The target is a bacterial thioesterase domain-containing protein.

Target sequence: MTIDPKDIDAHHRGTLTELLGVRFVEASRERVVAEVDIRDQLRTVGGPLHGGTLMALADIVGATATFLNLPPGTTTTTVESKTNFFEAGRDGVVRAESTPLHRGRRTMVWQTRVTDASGRLLAMTVQTQMVLEA

Starting nanobody, numbered sequentially along the chain: DVQLVESGGGLVQPGGSLRLSCAASGDITKFFEMGWYRQAPGKQRELVATITRFRVTDYADSVKGRFTISRDNAKNTVYLQMNSLRPEDTAVYYCNALEKKGRLTIEAYWGQGTLVTVSS

Structure prediction before any mutation:
């Protein structure tokens, strides 16, 4: 199953996702990809992309991936999200890609790799999502 | 509070078509899922179709290829296009919406139903 990324983008109007300028590029049950252009409001003092921006981007993409894998009548809540930061992001486009580590009945775990335009790994997030039944 | 009002039910011959509408009193983008259920006399309510806020759809096997669920966020309305109707599709059709109210809390809203009768 693959979804038009524009349907995901439109849903986020008026939210943090829109505020950050996140654009979804690919959305399937196996893989979700989004991008953001680095701009001054997303930086920390001294110029690199804020660590909080990387964390928020990864969280958004991993939660979206979870949502695409939910059975009818269920939703999700984030239990834990942990990010390791490897390199500074300074300019251009930043890309986040989520892929599954675990898709269970009660929890899902996602790995999200955040890279710059050259493919350099800036950060990696592992997050646990709880599956909530109605 | 949210109200859901179904319309579009009626009497139709086998092979015919109907389009059901579910109009919500408020913004439907807050629901993570909306859907249609049906209940025939003497039977349990069963899922017909669902649509998520990302427009991911799911259908009961008995209606796949014949029914299409869709949503219009600007009109706060969800539709069920029912084609190639059969007598076994006869039921009261209910609109459903699911909202995440808290970190661990889900609330369900139901309409009052609209009757669909498929009969010669």
């Amino acid at each position: 199953m693959t979804i038009d990324p524009k349907d995901i983008d439109a849903h986020h109007r008026g939210t943090l996702t829109e505020l950050l300028g996140v654009r979804f590029v690919e959305a399937s049950r196996e893989r979700v990809v989004a991008e953001v252009d680095i701009r001054d409001q997303l930086r920390t003092v001294g110029g690199p992309l804020h660590g909080g921006t990387l964390m928020a981007l990864a969280d958004i993409v991993g939660a979206t991936a979870t949502f695409l894998n939910l059975p009818p009548g269920t939703t999700t809540t984030t239990v834990e999200s942990k990010t390791n930061f490897f390199e500074a992001g300074r300019d251009g486009v930043v890309r986040a890609e989520s892929t599954p580590l675990h898709r269970g009945r009660r929890t899902m775990v996602w790995q999200t790799r955040v890279t710059d335009a050259s493919g350099r790994l800036l950060a990696m997030t592992v997050q646990t999502q709880m599956v909530l039944e109605a | 509070d949210v109200q859901l009002v179904e319309s579009g039910g009626g009497l139709v011959q086998p092979g015919g078509s109907l389009r059901l509408s579910c109009a919500a009193s408020g913004d439907i983008t807050k629901f993570f899922e909306m859907g249609w259920y049906r209940q025939a006399p003497g039977k349990q309510r069963e899922l017909v179709a669902t649509i998520t806020r990302f427009r991911v759809t799911d259908y009961a096997d008995s209606v796949k290829g014949r029914f299409t669920i869709s949503r219009d966020n600007a009109k706060n309305t969800v539709y069920l296009q029912m084609n190639s109707l059969r007598p076994e599709d006869t039921a009261v059709y209910y609109c459903n919406a699911l909202e995440k109210k808290g970190r661990l809390t889900i609330e369900a809203y139901w309409g009052q139903g609209t009757l669909v009768t498929v009969s010669s």

All structures and binding outcomes here are computer predictions, not measurements.

## Candidate 1: F32L/T50K/R103N

The prediction is that F32L/T50K/R103N greatly weakens binding. In the starting binder, F32 in CDR1 rests on target F67, T74 and T75, while T50 in CDR2 only grazes target P72. R103 in CDR3 hydrogen-bonds to target T77 and T78. The candidate cannot be placed reliably on the target, so no single swap can be blamed. The starting design remains the incumbent, the best so far.

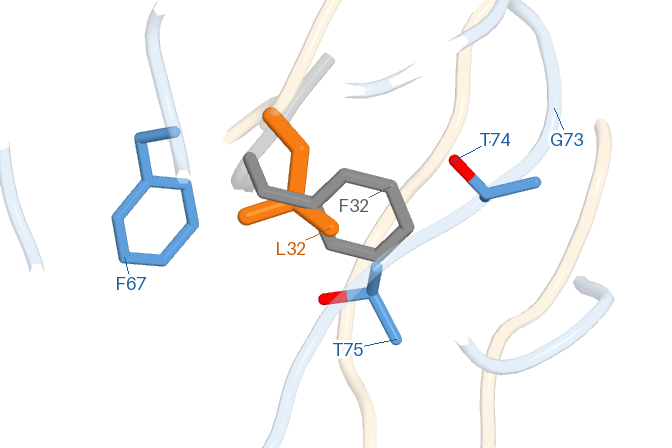
F32L is shown beside target F67, T74 and T75, with the old side chain gray, the new one orange and target residues blue. Throughout, dashed lines are the polar contacts of just the one model drawn; only those that persist from model to model count as bonds in the text.

## Candidate 2: F54I/I106V

With F54I/I106V, the binder is expected to bind less tightly. F54 in CDR2 lies against the target's helical residues I8, H11 and F67; isoleucine gives up I8 and picks up L68. I106 in CDR3 spans target T75, L132, E133 and A134, but the shorter valine reaches only the last two. Either loss of buried surface could explain the result, and neither swap is kept.

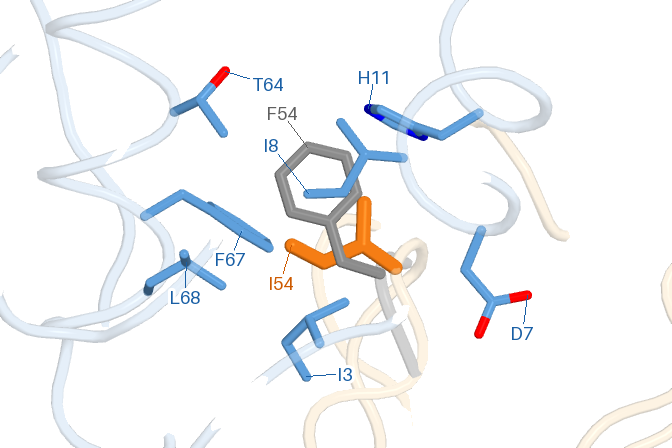
F54I is shown with target I8, H11, F67 and L68.

## Candidate 3: V56L

Modelling V56L suggests essentially unchanged binding to the target. This CDR2 position covers M1 and I3 at the target's N-terminus. Leucine keeps both and extends to target L68, so the site appears to accept a larger aliphatic group without rewarding it. The incumbent stands.

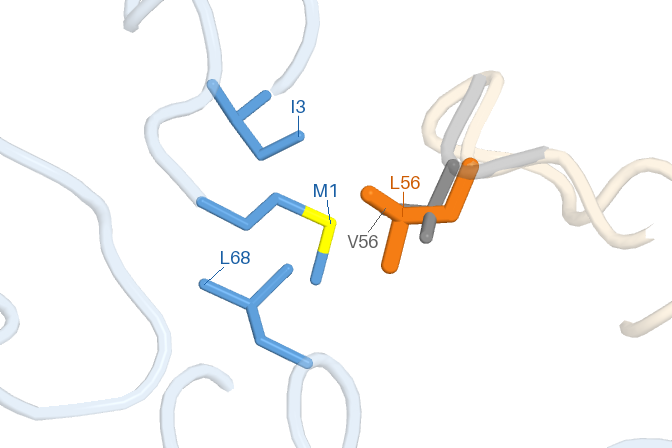
V56L is shown with target M1, I3 and L68.

## Candidate 4: F54Y/R103G

Where F54Y/R103G is made, the binder's predicted affinity falls sharply. Tyrosine retains the contacts of F54, adds target T64 and L68, and hydrogen-bonds to target H12. Glycine at 103, however, loses the hydrogen bonds to target T77 and T78 and merely brushes L132. Lacking a side chain, it may also loosen CDR3. That makes R103G the likelier cause, though the swaps are not tested apart. Both are discarded.

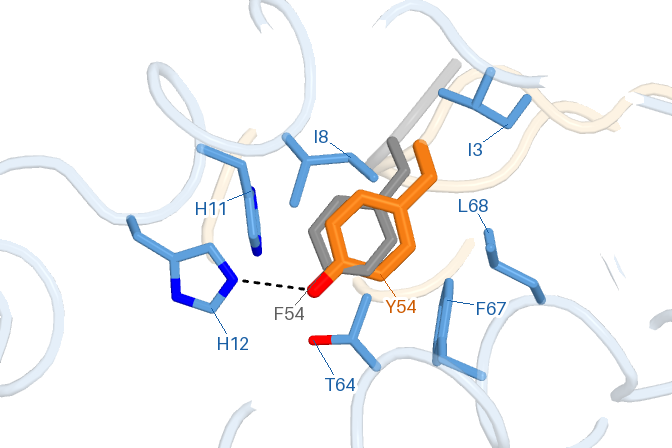
F54Y is shown with target H11, H12, T64, F67 and L68.

## Candidate 5: F32L

As a result of F32L alone, computed affinity decreases steeply. Leucine still meets target F67 and T75 but no longer T74. The effect spreads to CDR3, where binder K100 loses its hold on target T75 and T77, and binder L98 leaves target A134. The broad phenyl ring probably helps seat the neighbouring loop in a way leucine cannot. F32 stays.

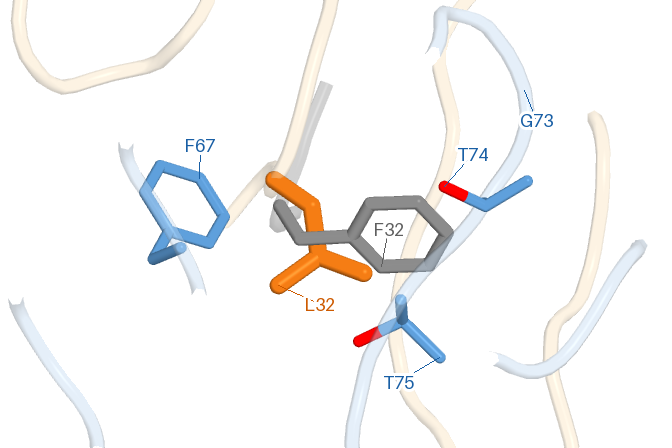
F32L is shown with target F67, G73, T74 and T75.

## Candidate 6: T52K

Once T52K is introduced, the modelled interaction between binder and target strengthens. T52 in CDR2 has no lasting contact with the target. Lysine lies against target F67 and hydrogen-bonds to the backbone of target L70. Its length plausibly explains the gain, since it offers a hydrocarbon stem to the ring and an amino group to a carbonyl beyond. Binder F32 gives up target F67, while framework L47 gains target P72. This candidate becomes the incumbent.

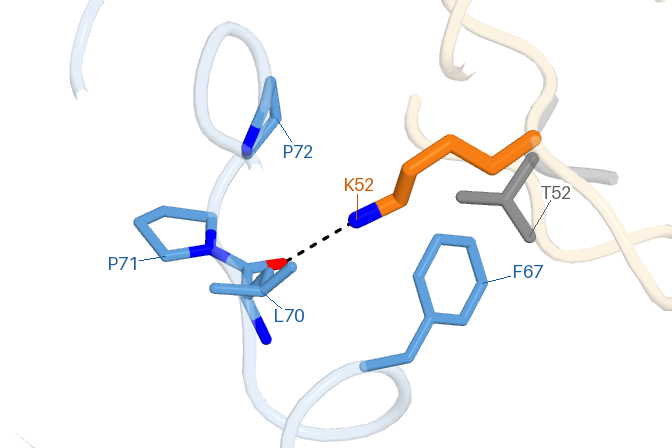
T52K is shown with target F67, L70, P71 and P72.

## Candidate 7: F32S

The model indicates that F32S weakens binding. In the incumbent, F32 covers target T74 and T75, whereas the small, polar serine makes only glancing contact with F67 and T75. Binder K52 also loses its bond to target L70, and binder L98 again leaves target A134. The ring seems to support its neighbours as well as burying surface itself, and it is retained.

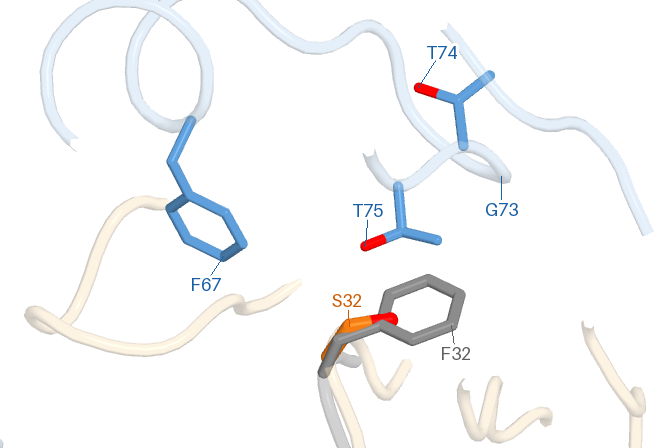
F32S is shown with target F67, T74 and T75.

## Candidate 8: R53K/F54L/R55Y

With R53K/F54L/R55Y, the binder is expected to bind about as tightly as the incumbent. All three swaps lie in CDR2. K53 touches target H11 and F67, as arginine does, and L54 keeps target I8, H11 and F67 while losing L68. Y55 abandons the salt bridge to target D7. Meanwhile, binder K52 moves its backbone partner from target L70 to T74. The salt bridge appears dispensable here, although offsetting effects cannot be excluded. The incumbent is unchanged.

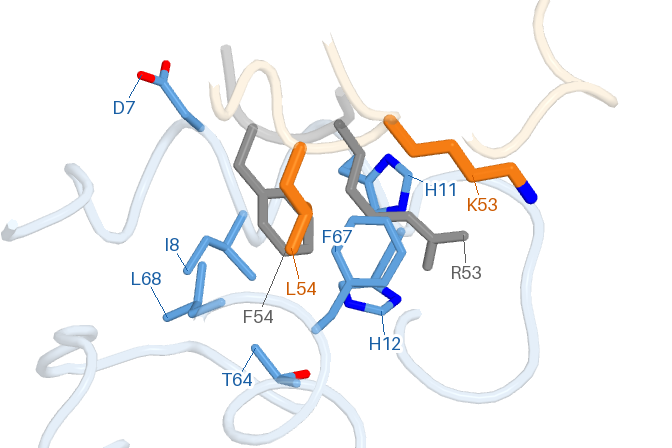
F54L and R53K are shown with target I8, H11, F67 and L68.

## Candidate 9: F32I

Modelling F32I suggests poorer binding to the target. Isoleucine holds target T75 but not T74. In CDR3, K100 and R103 both lose hydrogen bonds to target T77, and L98 loses target A134. Leucine, serine and isoleucine all fall short at 32, which points to a need for the ring's size and flat shape beyond hydrophobicity alone. The swap is dropped.

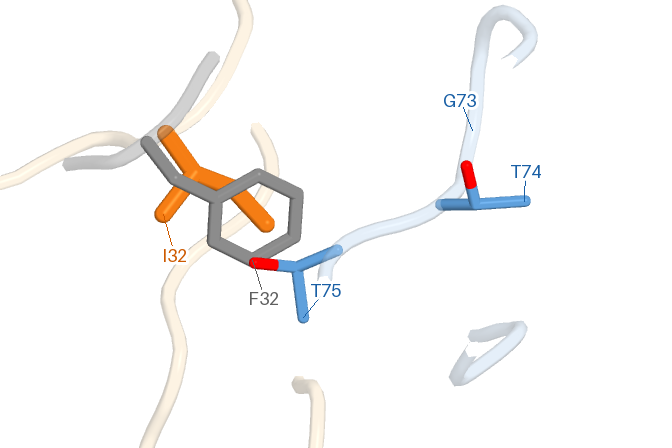
F32I is shown with target G73, T74 and T75.

## Candidate 10: F32H/R53M/F54T

Where F32H/R53M/F54T is made, predicted affinity drops a long way. No dependable binding arrangement emerges, so there are no new contacts to read. The swaps put more polar groups in place of two phenyl rings, one on target T74 and T75 and one on the target's helices. They also remove the charge beside target H11. Their separate costs are unknown, and none is kept.

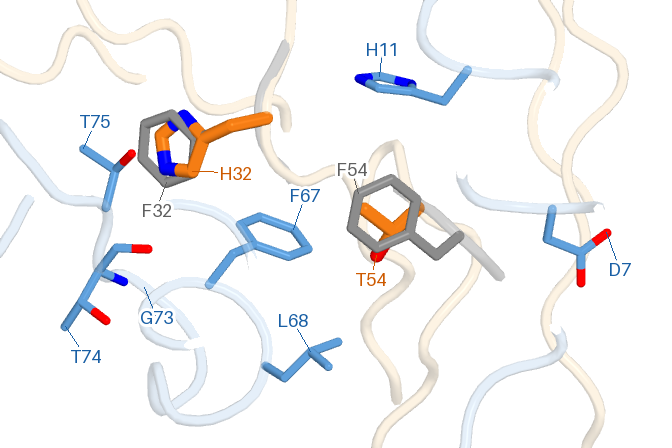
F54T and F32H, laid onto the earlier design's pose, are shown with target H11, F67, T74 and T75.

## Candidate 11: R55K/D58F

As a result of R55K/D58F, computed affinity increases. Lysine preserves the salt bridge to target D7. At 58, also in CDR2, phenylalanine replaces aspartate against target P72, and binder K52 switches its hydrogen bond from target L70 to T74. Aromatic rings stack well on proline, whereas a carboxylate is a poor partner for it. D58F is therefore a plausible source of the gain, but it is not isolated. Both swaps enter the incumbent.

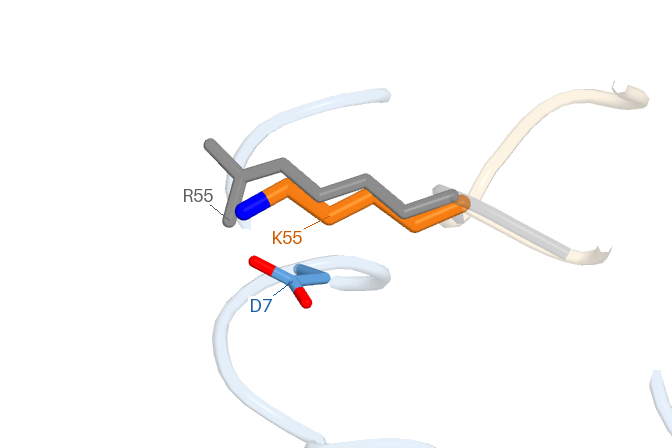
R55K is shown with target D7.

## Candidate 12: K52R/V56L/A108Q

Once K52R/V56L/A108Q is introduced, the predicted interaction strengthens. R52 stays on target F67 and bonds to the backbone of L70 in place of T74. L56 adds target F67 to M1 and I3, and binder F54 gains target L68. Position 108 in CDR3 has no stable contact before or after. V56L alone made little difference earlier, so arginine's flat, hydrogen-bonding head may be responsible, or the swaps may cooperate. All three are carried forward.

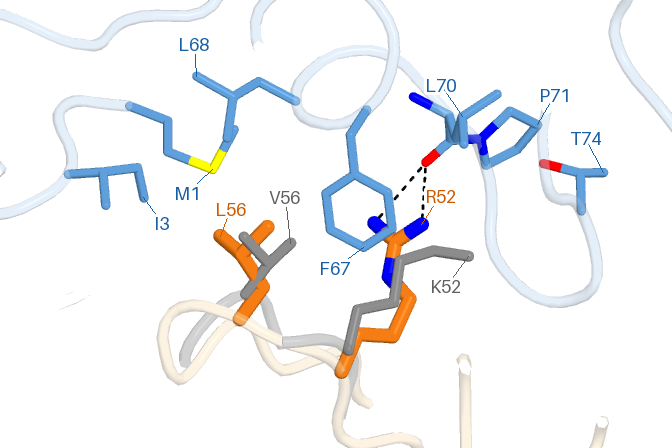
K52R and V56L are shown with target M1, I3, F67, L70 and T74.

## Candidate 13: F54L/I106G

The prediction is that F54L/I106G weakens binding. F54 now spans target I8, H11, T64, F67 and L68, and leucine lets go of T64 and L68. Glycine at 106 vacates the patch on target T75, L132 and E133, leaving a faint touch on A134. Since L54 was tolerated in candidate 8, suspicion falls mainly on I106G, though the surrounding residues differ. The incumbent stands.

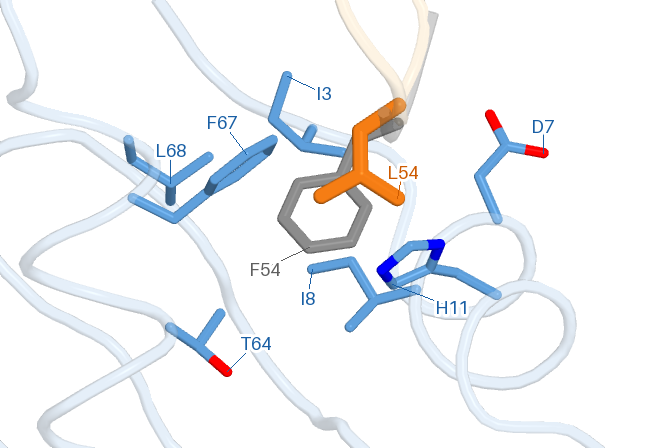
F54L is shown with target I8, H11, T64, F67 and L68.

## Candidate 14: R53H/L104P

With R53H/L104P, the binder is expected to bind much less tightly. Histidine still touches target H11 and F67 but lacks the hydrogen bond from R53 to H11. In CDR3, L104 only skims target M130 and L132. Proline settles against L132, yet the adjacent binder R103 loses its bonds to target T77 and T78. Proline's constrained backbone may distort the loop, although R53H could contribute too. Neither swap is adopted.

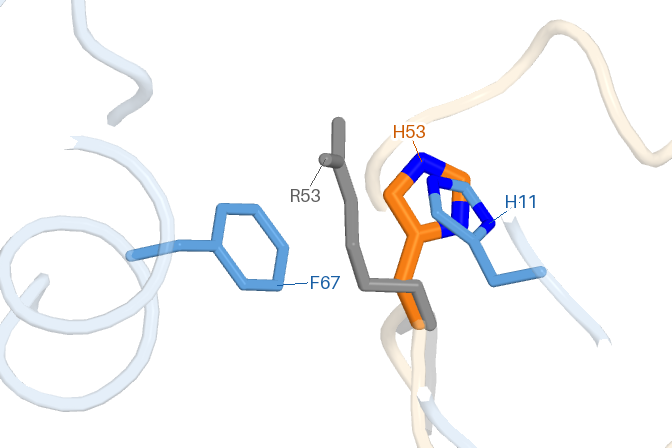
R53H is shown with target H11 and F67.

## Candidate 15: F54A/I106R

Modelling F54A/I106R suggests poorer binding to the target. Alanine forfeits all the ring's contacts and meets only target D7. Arginine at 106 keeps only target A134, despite the acidic E133 nearby. Both sites lose hydrophobic packing, and either could account for the decline. The incumbent is retained.

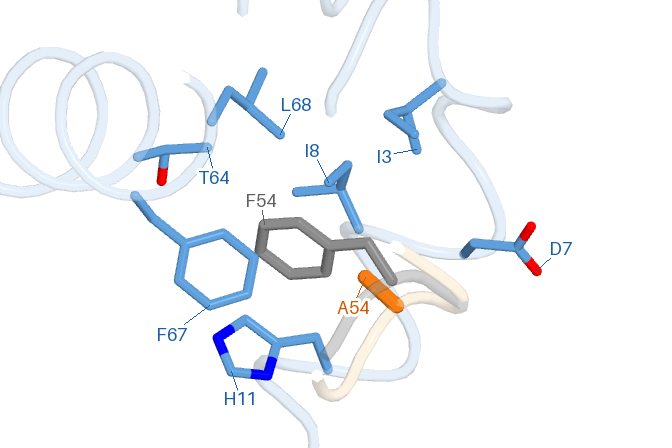
F54A is shown with target D7, I8, H11, F67 and L68.

## The final design

Candidate 12 is the best overall. It differs from the start by T52R/R55K/V56L/D58F/A108Q and is predicted to bind far better, with a confidently modelled interface.

Final sequence: DVQLVESGGGLVQPGGSLRLSCAASGDITKFFEMGWYRQAPGKQRELVATIRRFKLTFYADSVKGRFTISRDNAKNTVYLQMNSLRPEDTAVYYCNALEKKGRLTIEQYWGQGTLVTVSS

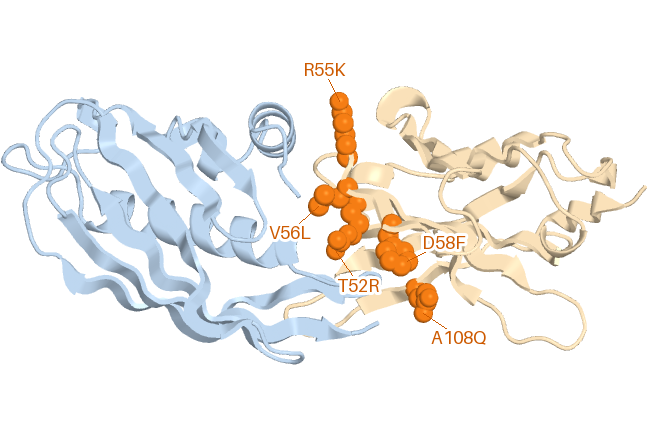
The final complex is shown with the target pale blue, the binder pale orange and the side chains that differ from the start as orange spheres.

## What the target asks of a binder

The predictions favor phenylalanine at binder position 32, over target T74 and T75, and a long, basic residue at 52 that reaches past target F67 to the backbone. These have the firmest support, coming from single swaps.

The remaining preferences are more tentative. In CDR2, they favor a basic residue at 53 beside target H11, a bulky hydrophobic group at 54 on the helices, and an aromatic ring at 58 on target P72. Valine or leucine serves at 56, and the salt bridge from 55 to target D7 appears optional. In CDR3, they favor keeping K100 and R103 bonded to the target's T76–T78 strand, with isoleucine at 106 packed against target T75 and L132.

The changes to avoid are aliphatic or small residues at 32, a smaller or charged side chain at 106, and swaps that may unsettle the strand hydrogen bonds, such as glycine at 103 or proline at 104.